# Side-chain changes in an antibody Fv against a DUF4364 family protein

A tyrosine on a β-strand stood out at this site on the target, a DUF4364 family protein, offering both an aromatic face and a hydroxyl group. Nearby lay a loop bearing proline and leucine, and helices with charged and aromatic side chains.

Target sequence: MEQEEIVLCGSSAYTKKFYLNPLFNGLPEGIKEDLNILCVLYTEDIGGTLQLIFDKKGTLNFRTECEDGDFFYDEIGSVLKIKQMQREKTELFESLEMYYRVFFLGEEFTEDKED

Starting antibody Fv: VH: EVQLVESGGGLVQPGGSLRLSCAASGFTDNPYSTNWVRQAPGKGLEWVGEILVVGSSSTTHYAESVKGRFTISRDDSKNSLYLQMNSLKTEDTAVYYCARVEYPSNFFKGGGAIMGPWGQGTTVTVSS VL: DIVMTQTPLSLSVTPGQPASISCKSSQSLNKYNSFTYLNWVLQKPGQSPQRLIYEVSNRYSGVPDRFSGSGSGTDFTLKISRVEAEDVGVYYCMQIYERLTFGQGTKLEIK

Modelled complex:
Amino acid sequence: MEQEEIVLCGSSAYTKKFYLNPLFNGLPEGIKEDLNILCVLYTEDIGGTLQLIFDKKGTLNFRTECEDGDFFYDEIGSVLKIKQMQREKTELFESLEMYYRVFFLGEEFTEDKED
Amino acid sequence: EVQLVESGGGLVQPGGSLRLSCAASGFTDNPYSTNWVRQAPGKGLEWVGEILVVGSSSTTHYAESVKGRFTISRDDSKNSLYLQMNSLKTEDTAVYYCARVEYPSNFFKGGGAIMGPWGQGTTVTVSS
Amino acid sequence: DIVMTQTPLSLSVTPGQPASISCKSSQSLNKYNSFTYLNWVLQKPGQSPQRLIYEVSNRYSGVPDRFSGSGSGTDFTLKISRVEAEDVGVYYCMQIYERLTFGQGTKLEIK
Repeated sequence: MEQEEIVLCGSSAYTKKFYLNPLFNGLPEGIKEDLNILCVLYTEDIGGTLQLIFDKKGTLNFRTECEDGDFFYDEIGSVLKIKQMQREKTELFESLEMYYRVFFLGEEFTEDKED
Repeated sequence: EVQLVESGGGLVQPGGSLRLSCAASGFTDNPYSTNWVRQAPGKGLEWVGEILVVGSSSTTHYAESVKGRFTISRDDSKNSLYLQMNSLKTEDTAVYYCARVEYPSNFFKGGGAIMGPWGQGTTVTVSS
Repeated sequence: DIVMTQTPLSLSVTPGQPASISCKSSQSLNKYNSFTYLNWVLQKPGQSPQRLIYEVSNRYSGVPDRFSGSGSGTDFTLKISRVEAEDVGVYYCMQIYERLTFGQGTKLEIK
């Protein structure tokens, strides 16, 4: 039994680089631009690296790392910044999870209107 | 590194059917797409379709020229993929290759996409 | 689909001389990305395609260092510093940014 994760995108303060996994090139252009901005702003503010990752259930998780000896990495700020992003971008992240579940996990799309 | 071997080519009449196999040796923990690419005699490489595999789930996509006639499927018990070709036309005559692209889970250690080795190809001839 | 355009389509080179092949994509191959998903493959006569260069400029294992790639965005170049007889074949640029697409191929011959 293997734990499968797939990286959506990420950024690094050490290399000043961002990437989007080509598997997600089918996302709308505005969403791809938003992901770029979101990730880069995180690493500019907090440092280290950030990856947005789908787990095998289709939940979008945030993975942060820092290099050994990085005295400027703000571990507490990281947690707080991630919570802020999750709150401010709830609809974006929920739509990304739905997209992944439908197109990558093969789940049926069921429109849940106000119940 | 996963190696791929195509088989199942042959001579078939227009309107006929044929099933190609792409057998993989080895495993990967990474998500991957396996692509069917063909080359008509004296021509360049043309993408035919893909199957994207993420764990137990898969999705397929096809070139317009084969959509509705070709179907890609998987058989995990044999570590193999199949290209079912129906309603074959003379213009489907080609050498068929399978080629795999992997998407490593840790971008910062391996890059965002890596192409694996090409197979040796299998020849399909559609002729009266 | 991303269209890949190669020039020239045919190239005849005296052994020991350099060769240069251009590849242009209809869209950027690194939009929203620091990685550029441009590869080169070589198909020698009678053989299947073999991997040559990945991510613009990185040689696959076993590829001689006389092969080099460069470029960014939409414009890419493969260079062979000193062509040898074993380099004959058809060179394709290809992109793995989305659905695989290929240039038309450049046939390299020895003069």

Every structure and every effect on binding described here was predicted by computation, and none was measured. The prefixes H: and L: mark the binder's heavy and light chains, while unprefixed residues belong to the target. Numbering runs sequentially along each chain.

## Design 1: H:p.Phe108Leu and L:p.Tyr97Met

In the starting design, H:Phe108 of CDR-H3 rested against Ser11, Ser12, Tyr19, Thr49 and Gln51. L:Tyr97 of CDR-L3 lay against Asn25 and hydrogen-bonded to it through its backbone.

The variant ranked level with the start, which remained the current lead. H:Leu108 found no lasting partner, L:Met97 only grazed Pro22 and Asn25, and L:Asn33 lost contact with Tyr19. Neither replaced ring therefore seemed essential.

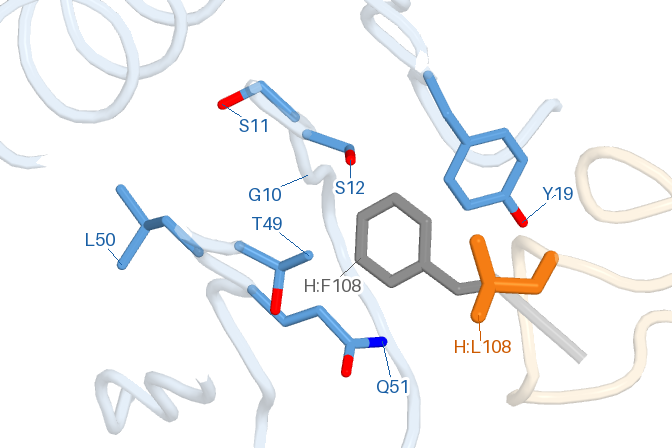
H:p.Phe108Leu, with the old side chain gray, the new one orange and target residues, including Ser12, Tyr19 and Gln51, blue. Only one of the repeated predictions is pictured each time, with dashes for its possible hydrogen bonds; the discussion ignores those that don't recur across predictions.

## Design 2: H:p.Ser105Glu and L:p.Tyr32Gly

H:Ser105 of CDR-H3 had brushed Val7, Gln51 and Arg63. L:Tyr32 of CDR-L1 had hydrogen-bonded to Glu29 and leaned on Lys32 and Glu33 in a target helix.

This design scored below the current lead. The binder could no longer be placed reliably. Losing the ring against the helix or adding a charge in CDR-H3 could each have been responsible.

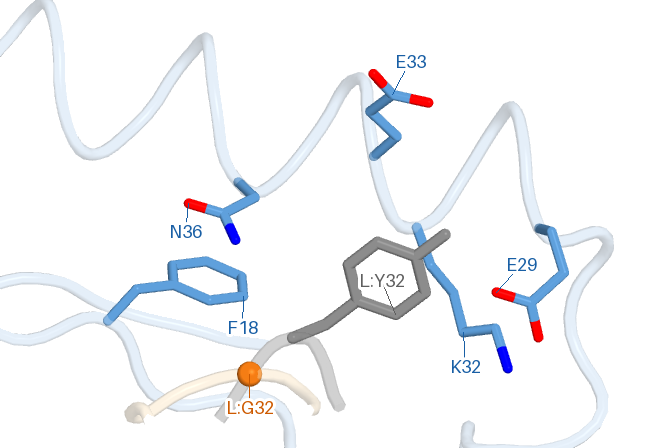
L:p.Tyr32Gly beside Glu29, Lys32 and Glu33.

## Design 3: H:p.Phe108Tyr and L:p.Ser34Thr

One change added a hydroxyl to the ring beside Tyr19 and Gln51. The other added a methyl to L:Ser34 of CDR-L1, which had touched Lys17 and hydrogen-bonded to the Phe18 backbone.

Predicted binding hardly moved, and neither change was kept. H:Tyr108 only skimmed Tyr19 and Gln51, while L:Thr34 retained Lys17 but lost the Phe18 bonds. New contacts, including H:Thr59 with Phe103 and L:Tyr32 with Phe18, may have compensated.

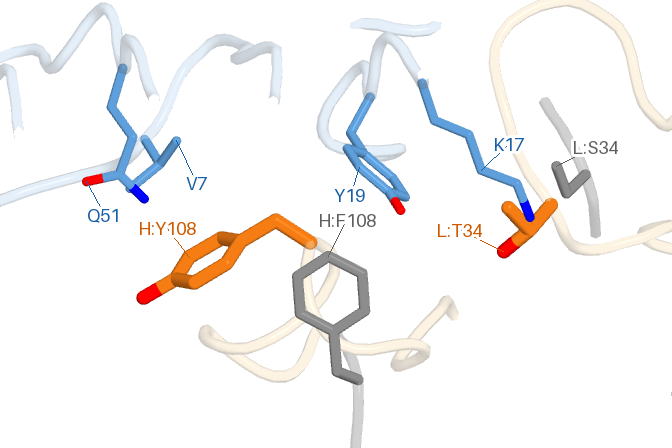
H:p.Phe108Tyr and L:p.Ser34Thr near Lys17, Tyr19 and Gln51, with the old binder superposed on the new pose.

## Design 4: H:p.Phe107Glu and L:p.Asn33Leu

Both H:Phe107 of CDR-H3 and L:Asn33 of CDR-L1 had contacted Tyr19. The asparagine had also touched Leu20 and hydrogen-bonded to its backbone.

The result was a predicted loss, with no dependable arrangement of the complex. A carboxylate may have suited the Tyr19 ring poorly, and a leucine side chain could not hydrogen-bond, but the two effects were not separated.

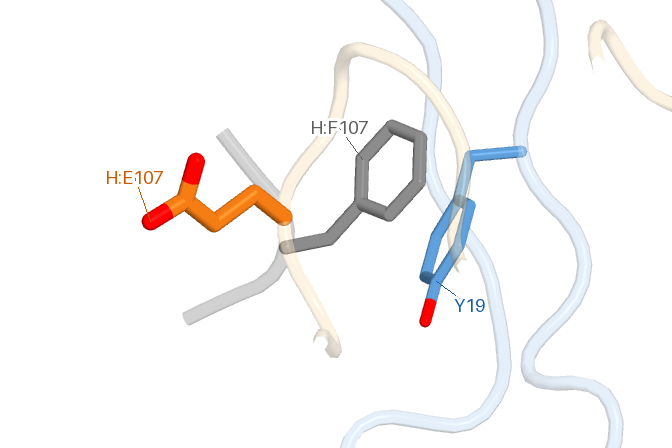
H:p.Phe107Glu next to Tyr19.

## Design 5: H:p.Gly55Asp and H:p.Ser57Gly

In CDR-H2, H:Gly55 had just reached Glu4, while H:Ser57 had touched Leu105 and hydrogen-bonded to its backbone.

The pair scored about even with the current lead and was set aside. The backbone of H:Asp55 hydrogen-bonded to Gln3, and H:Gly57 made only a glancing contact with Phe104. One peripheral bond had plausibly been traded for another.

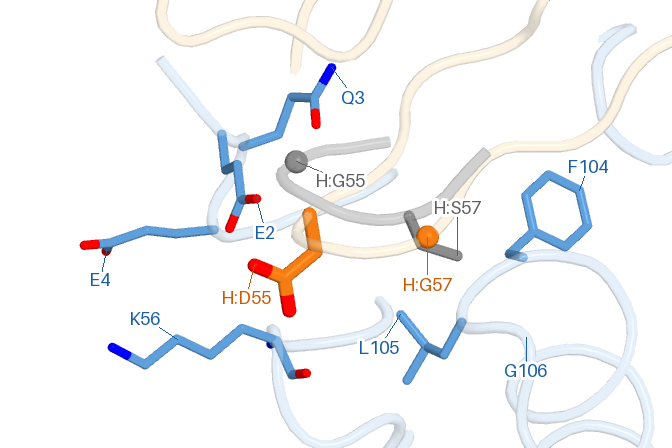
H:p.Gly55Asp and H:p.Ser57Gly with Gln3, Glu4, Phe104 and Leu105.

## Design 6: H:p.Ser105Asn and L:p.Arg99Gly

H:Ser105 had sat at the fringe of Val7, Gln51 and Arg63, and L:Arg99 of CDR-L3 had lacked a consistent target partner.

The ranking was essentially unchanged, so the current lead stood. H:Asn105 settled against Val7 and hydrogen-bonded to the backbones of Glu5 and Val7, while L:Tyr32 reached Leu20. The new bonds may only have repaid the cost of removing water from the polar groups.

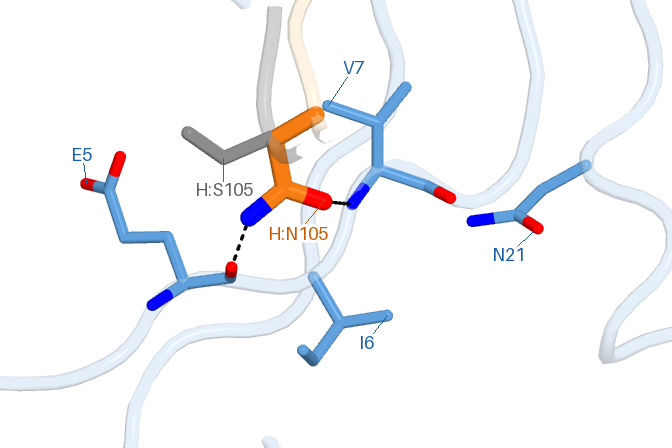
H:p.Ser105Asn alongside Glu5, Ile6, Val7 and Asn21.

## Design 7: H:p.Phe107Pro and L:p.Tyr97Glu

H:Phe107 had rested on Tyr19, and L:Tyr97 had met Asn25 through both packing and a backbone hydrogen bond.

The modelled interface improved, and this design became the current lead. H:Pro107 still touched Tyr19, and L:Glu97 kept the backbone bond, although H:Phe108 lost Thr49 and Gln51. These contacts did not explain the gain. A smaller residue may have fitted better beside Tyr19, but the glutamate could equally have contributed.

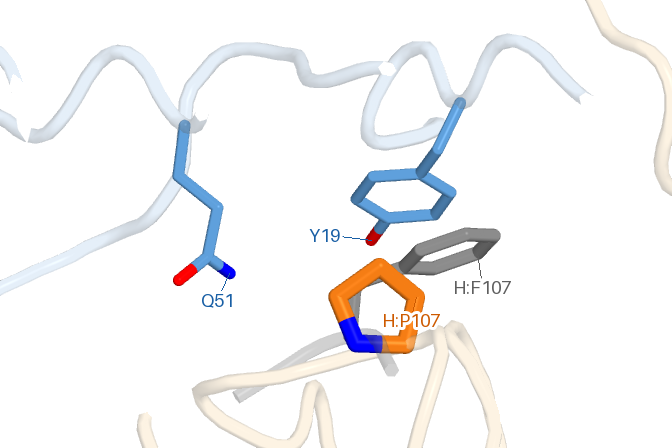
H:p.Phe107Pro near Tyr19 and Gln51.

## Design 8: H:p.Ser105Thr

In the current lead, H:Ser105 had made only faint contact with Val7 and Gln51. Threonine preserved its hydroxyl and added a methyl.

Neither a predicted gain nor a loss followed, and serine stayed. H:Thr105 lightly brushed Glu5, Val7, Gln51 and Arg63, suggesting room for a modest, neutral side chain but little reward for it.

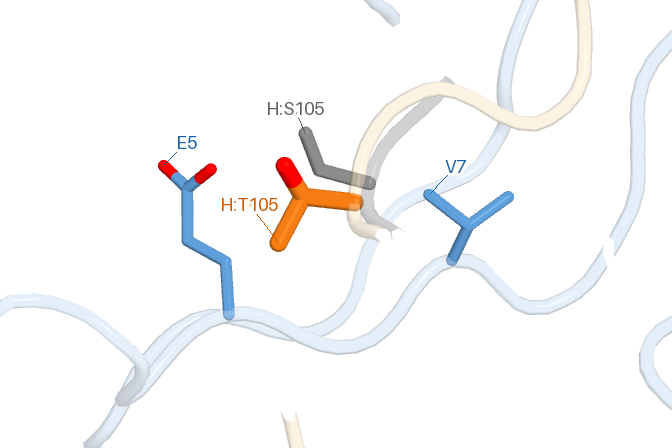
H:p.Ser105Thr beside Glu5 and Val7.

## Design 9: H:p.Ser105Trp and H:p.Ala113Met

Two small CDR-H3 residues were enlarged: H:Ser105, at the edge of Val7 and Gln51, and H:Ala113, which had sat against Pro22.

The design ranked far lower than the current lead. Its position on the target was too uncertain for contacts to be read. Crowding was a plausible cause, from either side chain or both.

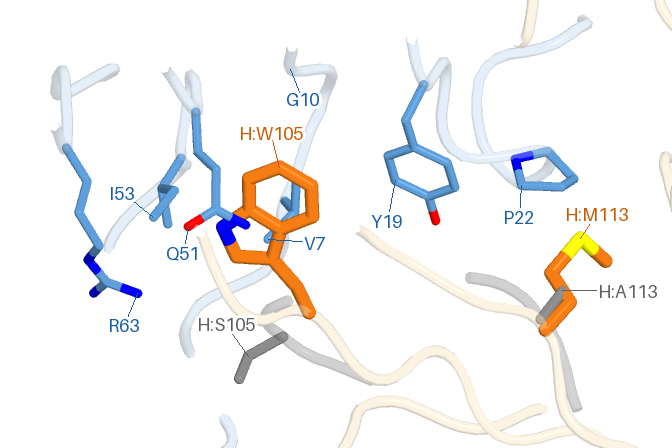
H:p.Ser105Trp and H:p.Ala113Met overlaid on the earlier pose, with Val7, Tyr19, Pro22 and Gln51.

## Design 10: L:p.Asn30Gly

L:Asn30 had made no persistent contact with the target, and lay just before the CDR-L1 stretch that met Phe18, Leu20 and Glu29.

This variant was predicted to bind far better and became the current lead. L:Gly30 had no regular partner either, and the only new contact, H:Asp29 near the like-charged Glu2, could not explain the gain. Glycine permits unusual backbone angles, so it may have relaxed the loop and helped its neighbours sit well.

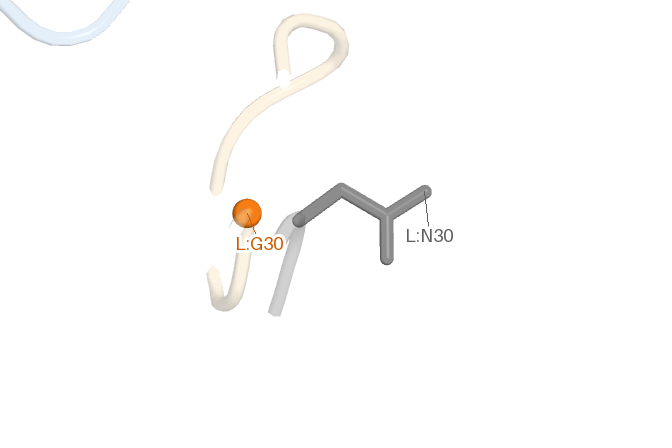
L:p.Asn30Gly, with no target residue near enough to show.

## Design 11: H:p.Asn30Ser

H:Asn30, in CDR-H1, had not engaged the target consistently.

With serine there, the design ranked alongside the current lead and was not adopted. H:Ser30 was similarly unengaged. H:Asp29 no longer lay close to Glu2, which suggested that this repulsion mattered little.

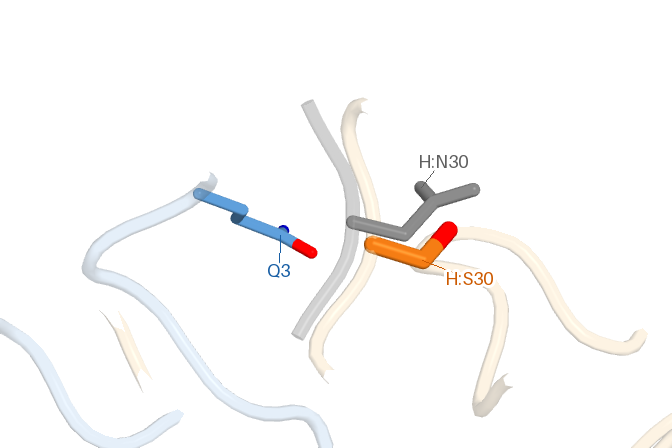
H:p.Asn30Ser near Gln3.

## Design 12: H:p.Pro107Trp and L:p.Ser34Phe

H:Pro107 had contacted Val7 and Tyr19. L:Ser34 had lain against Lys17 and Phe18, bonding to the Phe18 backbone through both its hydroxyl and its main chain.

The modelled interface deteriorated sharply. H:Trp107 reached Gly10, Ser11, Tyr19 and Gln51, hydrogen-bonding to the last, while H:Phe108 lost Gly10 and Tyr19. L:Phe34 kept Lys17 and the main-chain bond but had no hydroxyl to offer. Competition between the neighbouring CDR-H3 rings, or the missing serine bond, may have outweighed the added contacts.

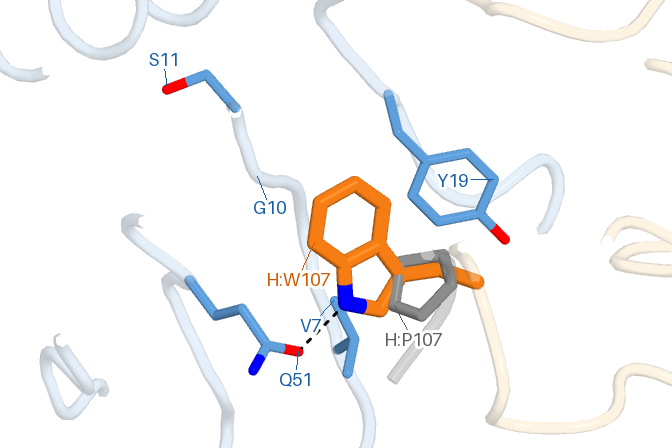
H:p.Pro107Trp among Val7, Gly10, Ser11, Tyr19 and Gln51.

## Design 13: H:p.Thr28Leu

H:Thr28 of CDR-H1 had lacked any stable contact with the target.

The variant scored much like the current lead, which was retained. H:Leu28 likewise found no partner, probably because it lay too far away. The L:Tyr32 hydrogen bond to Glu29 disappeared, as did the approach of H:Asp29 to Glu2, without evident net effect.

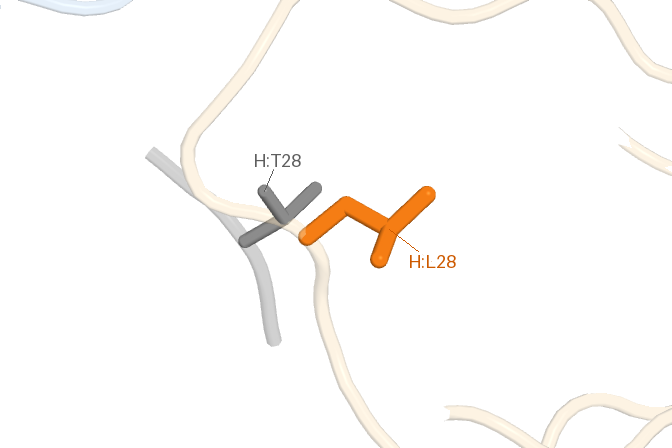
H:p.Thr28Leu, with no target residue within drawing range.

## Design 14: H:p.Leu52Ile and H:p.Pro107Gly

H:Leu52 of CDR-H2 had made hydrophobic contact with Leu23 and Phe104, and H:Pro107 with Val7 and Tyr19.

The design ranked higher than the current lead and replaced it. H:Ile52 kept only Leu23, and H:Gly107 scarcely reached Tyr19. However, H:Val54 gained Ile6, and H:Phe108 regained Thr49 and Gln51 while releasing Ser11. Glycine may have let the adjacent ring settle differently, though its effect was not isolated from that of the isoleucine.

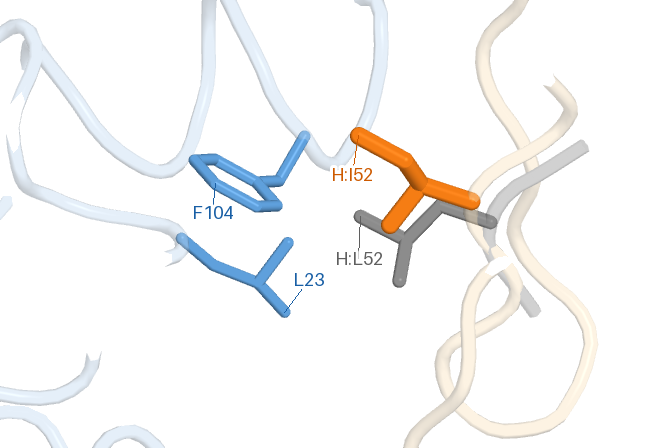
H:p.Leu52Ile with Leu23 and Phe104.

## The final design and what this target wants

Design 14 was the best overall, ranking far above the start with a confidently predicted interface. It carried H:p.Leu52Ile, H:p.Phe107Gly, L:p.Asn30Gly and L:p.Tyr97Glu.

Final antibody Fv: VH: EVQLVESGGGLVQPGGSLRLSCAASGFTDNPYSTNWVRQAPGKGLEWVGEIIVVGSSSTTHYAESVKGRFTISRDDSKNSLYLQMNSLKTEDTAVYYCARVEYPSNGFKGGGAIMGPWGQGTTVTVSS VL: DIVMTQTPLSLSVTPGQPASISCKSSQSLGKYNSFTYLNWVLQKPGQSPQRLIYEVSNRYSGVPDRFSGSGSGTDFTLKISRVEAEDVGVYYCMQIEERLTFGQGTKLEIK

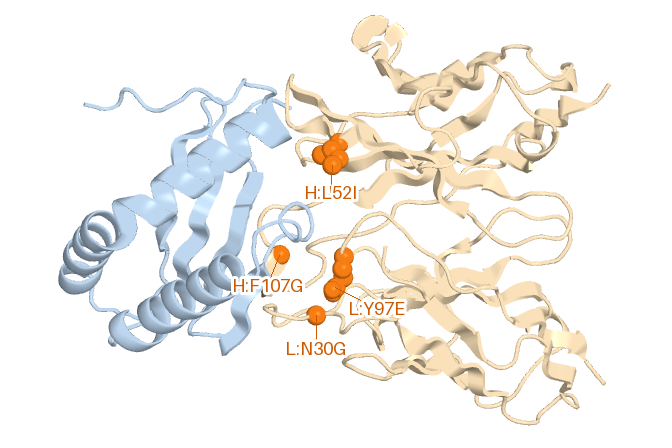
The final complex, with the target pale blue, the binder pale orange and side chains that differ from the start as orange spheres.

The predictions favored a binder whose CDR-L1 spanned strand and helix. Positively charged L:Lys31 formed a salt bridge with Glu29, and aromatic L:Tyr32 lay along the same helix. Small, polar L:Asn33 and L:Ser34 bonded to the backbones of Leu20 and Phe18, and the L:Phe35 ring covered Lys17 and Tyr19. Aromatic or aliphatic groups at H:Tyr103, L:Tyr37, H:Ala113 and H:Ile52 covered the Pro22–Leu23 patch. H:Phe108 lay across the strands, although designs with leucine or tyrosine there ranked similarly.

The clearest predicted preference was for glycine at L:30, just outside the contacting stretch. Paired changes also pointed, less firmly, to proline or glycine at H:107, while H:105 tolerated serine, threonine or asparagine.

The predictions disfavored designs with glutamate or tryptophan at H:105 or H:107. Each of those also removed the L:Tyr32 ring, made L:33 or L:34 hydrophobic, or enlarged H:Ala113, so all these changes remained suspects. Overall, the modelled interface favored compact residues beside its contacting side chains over added bulk.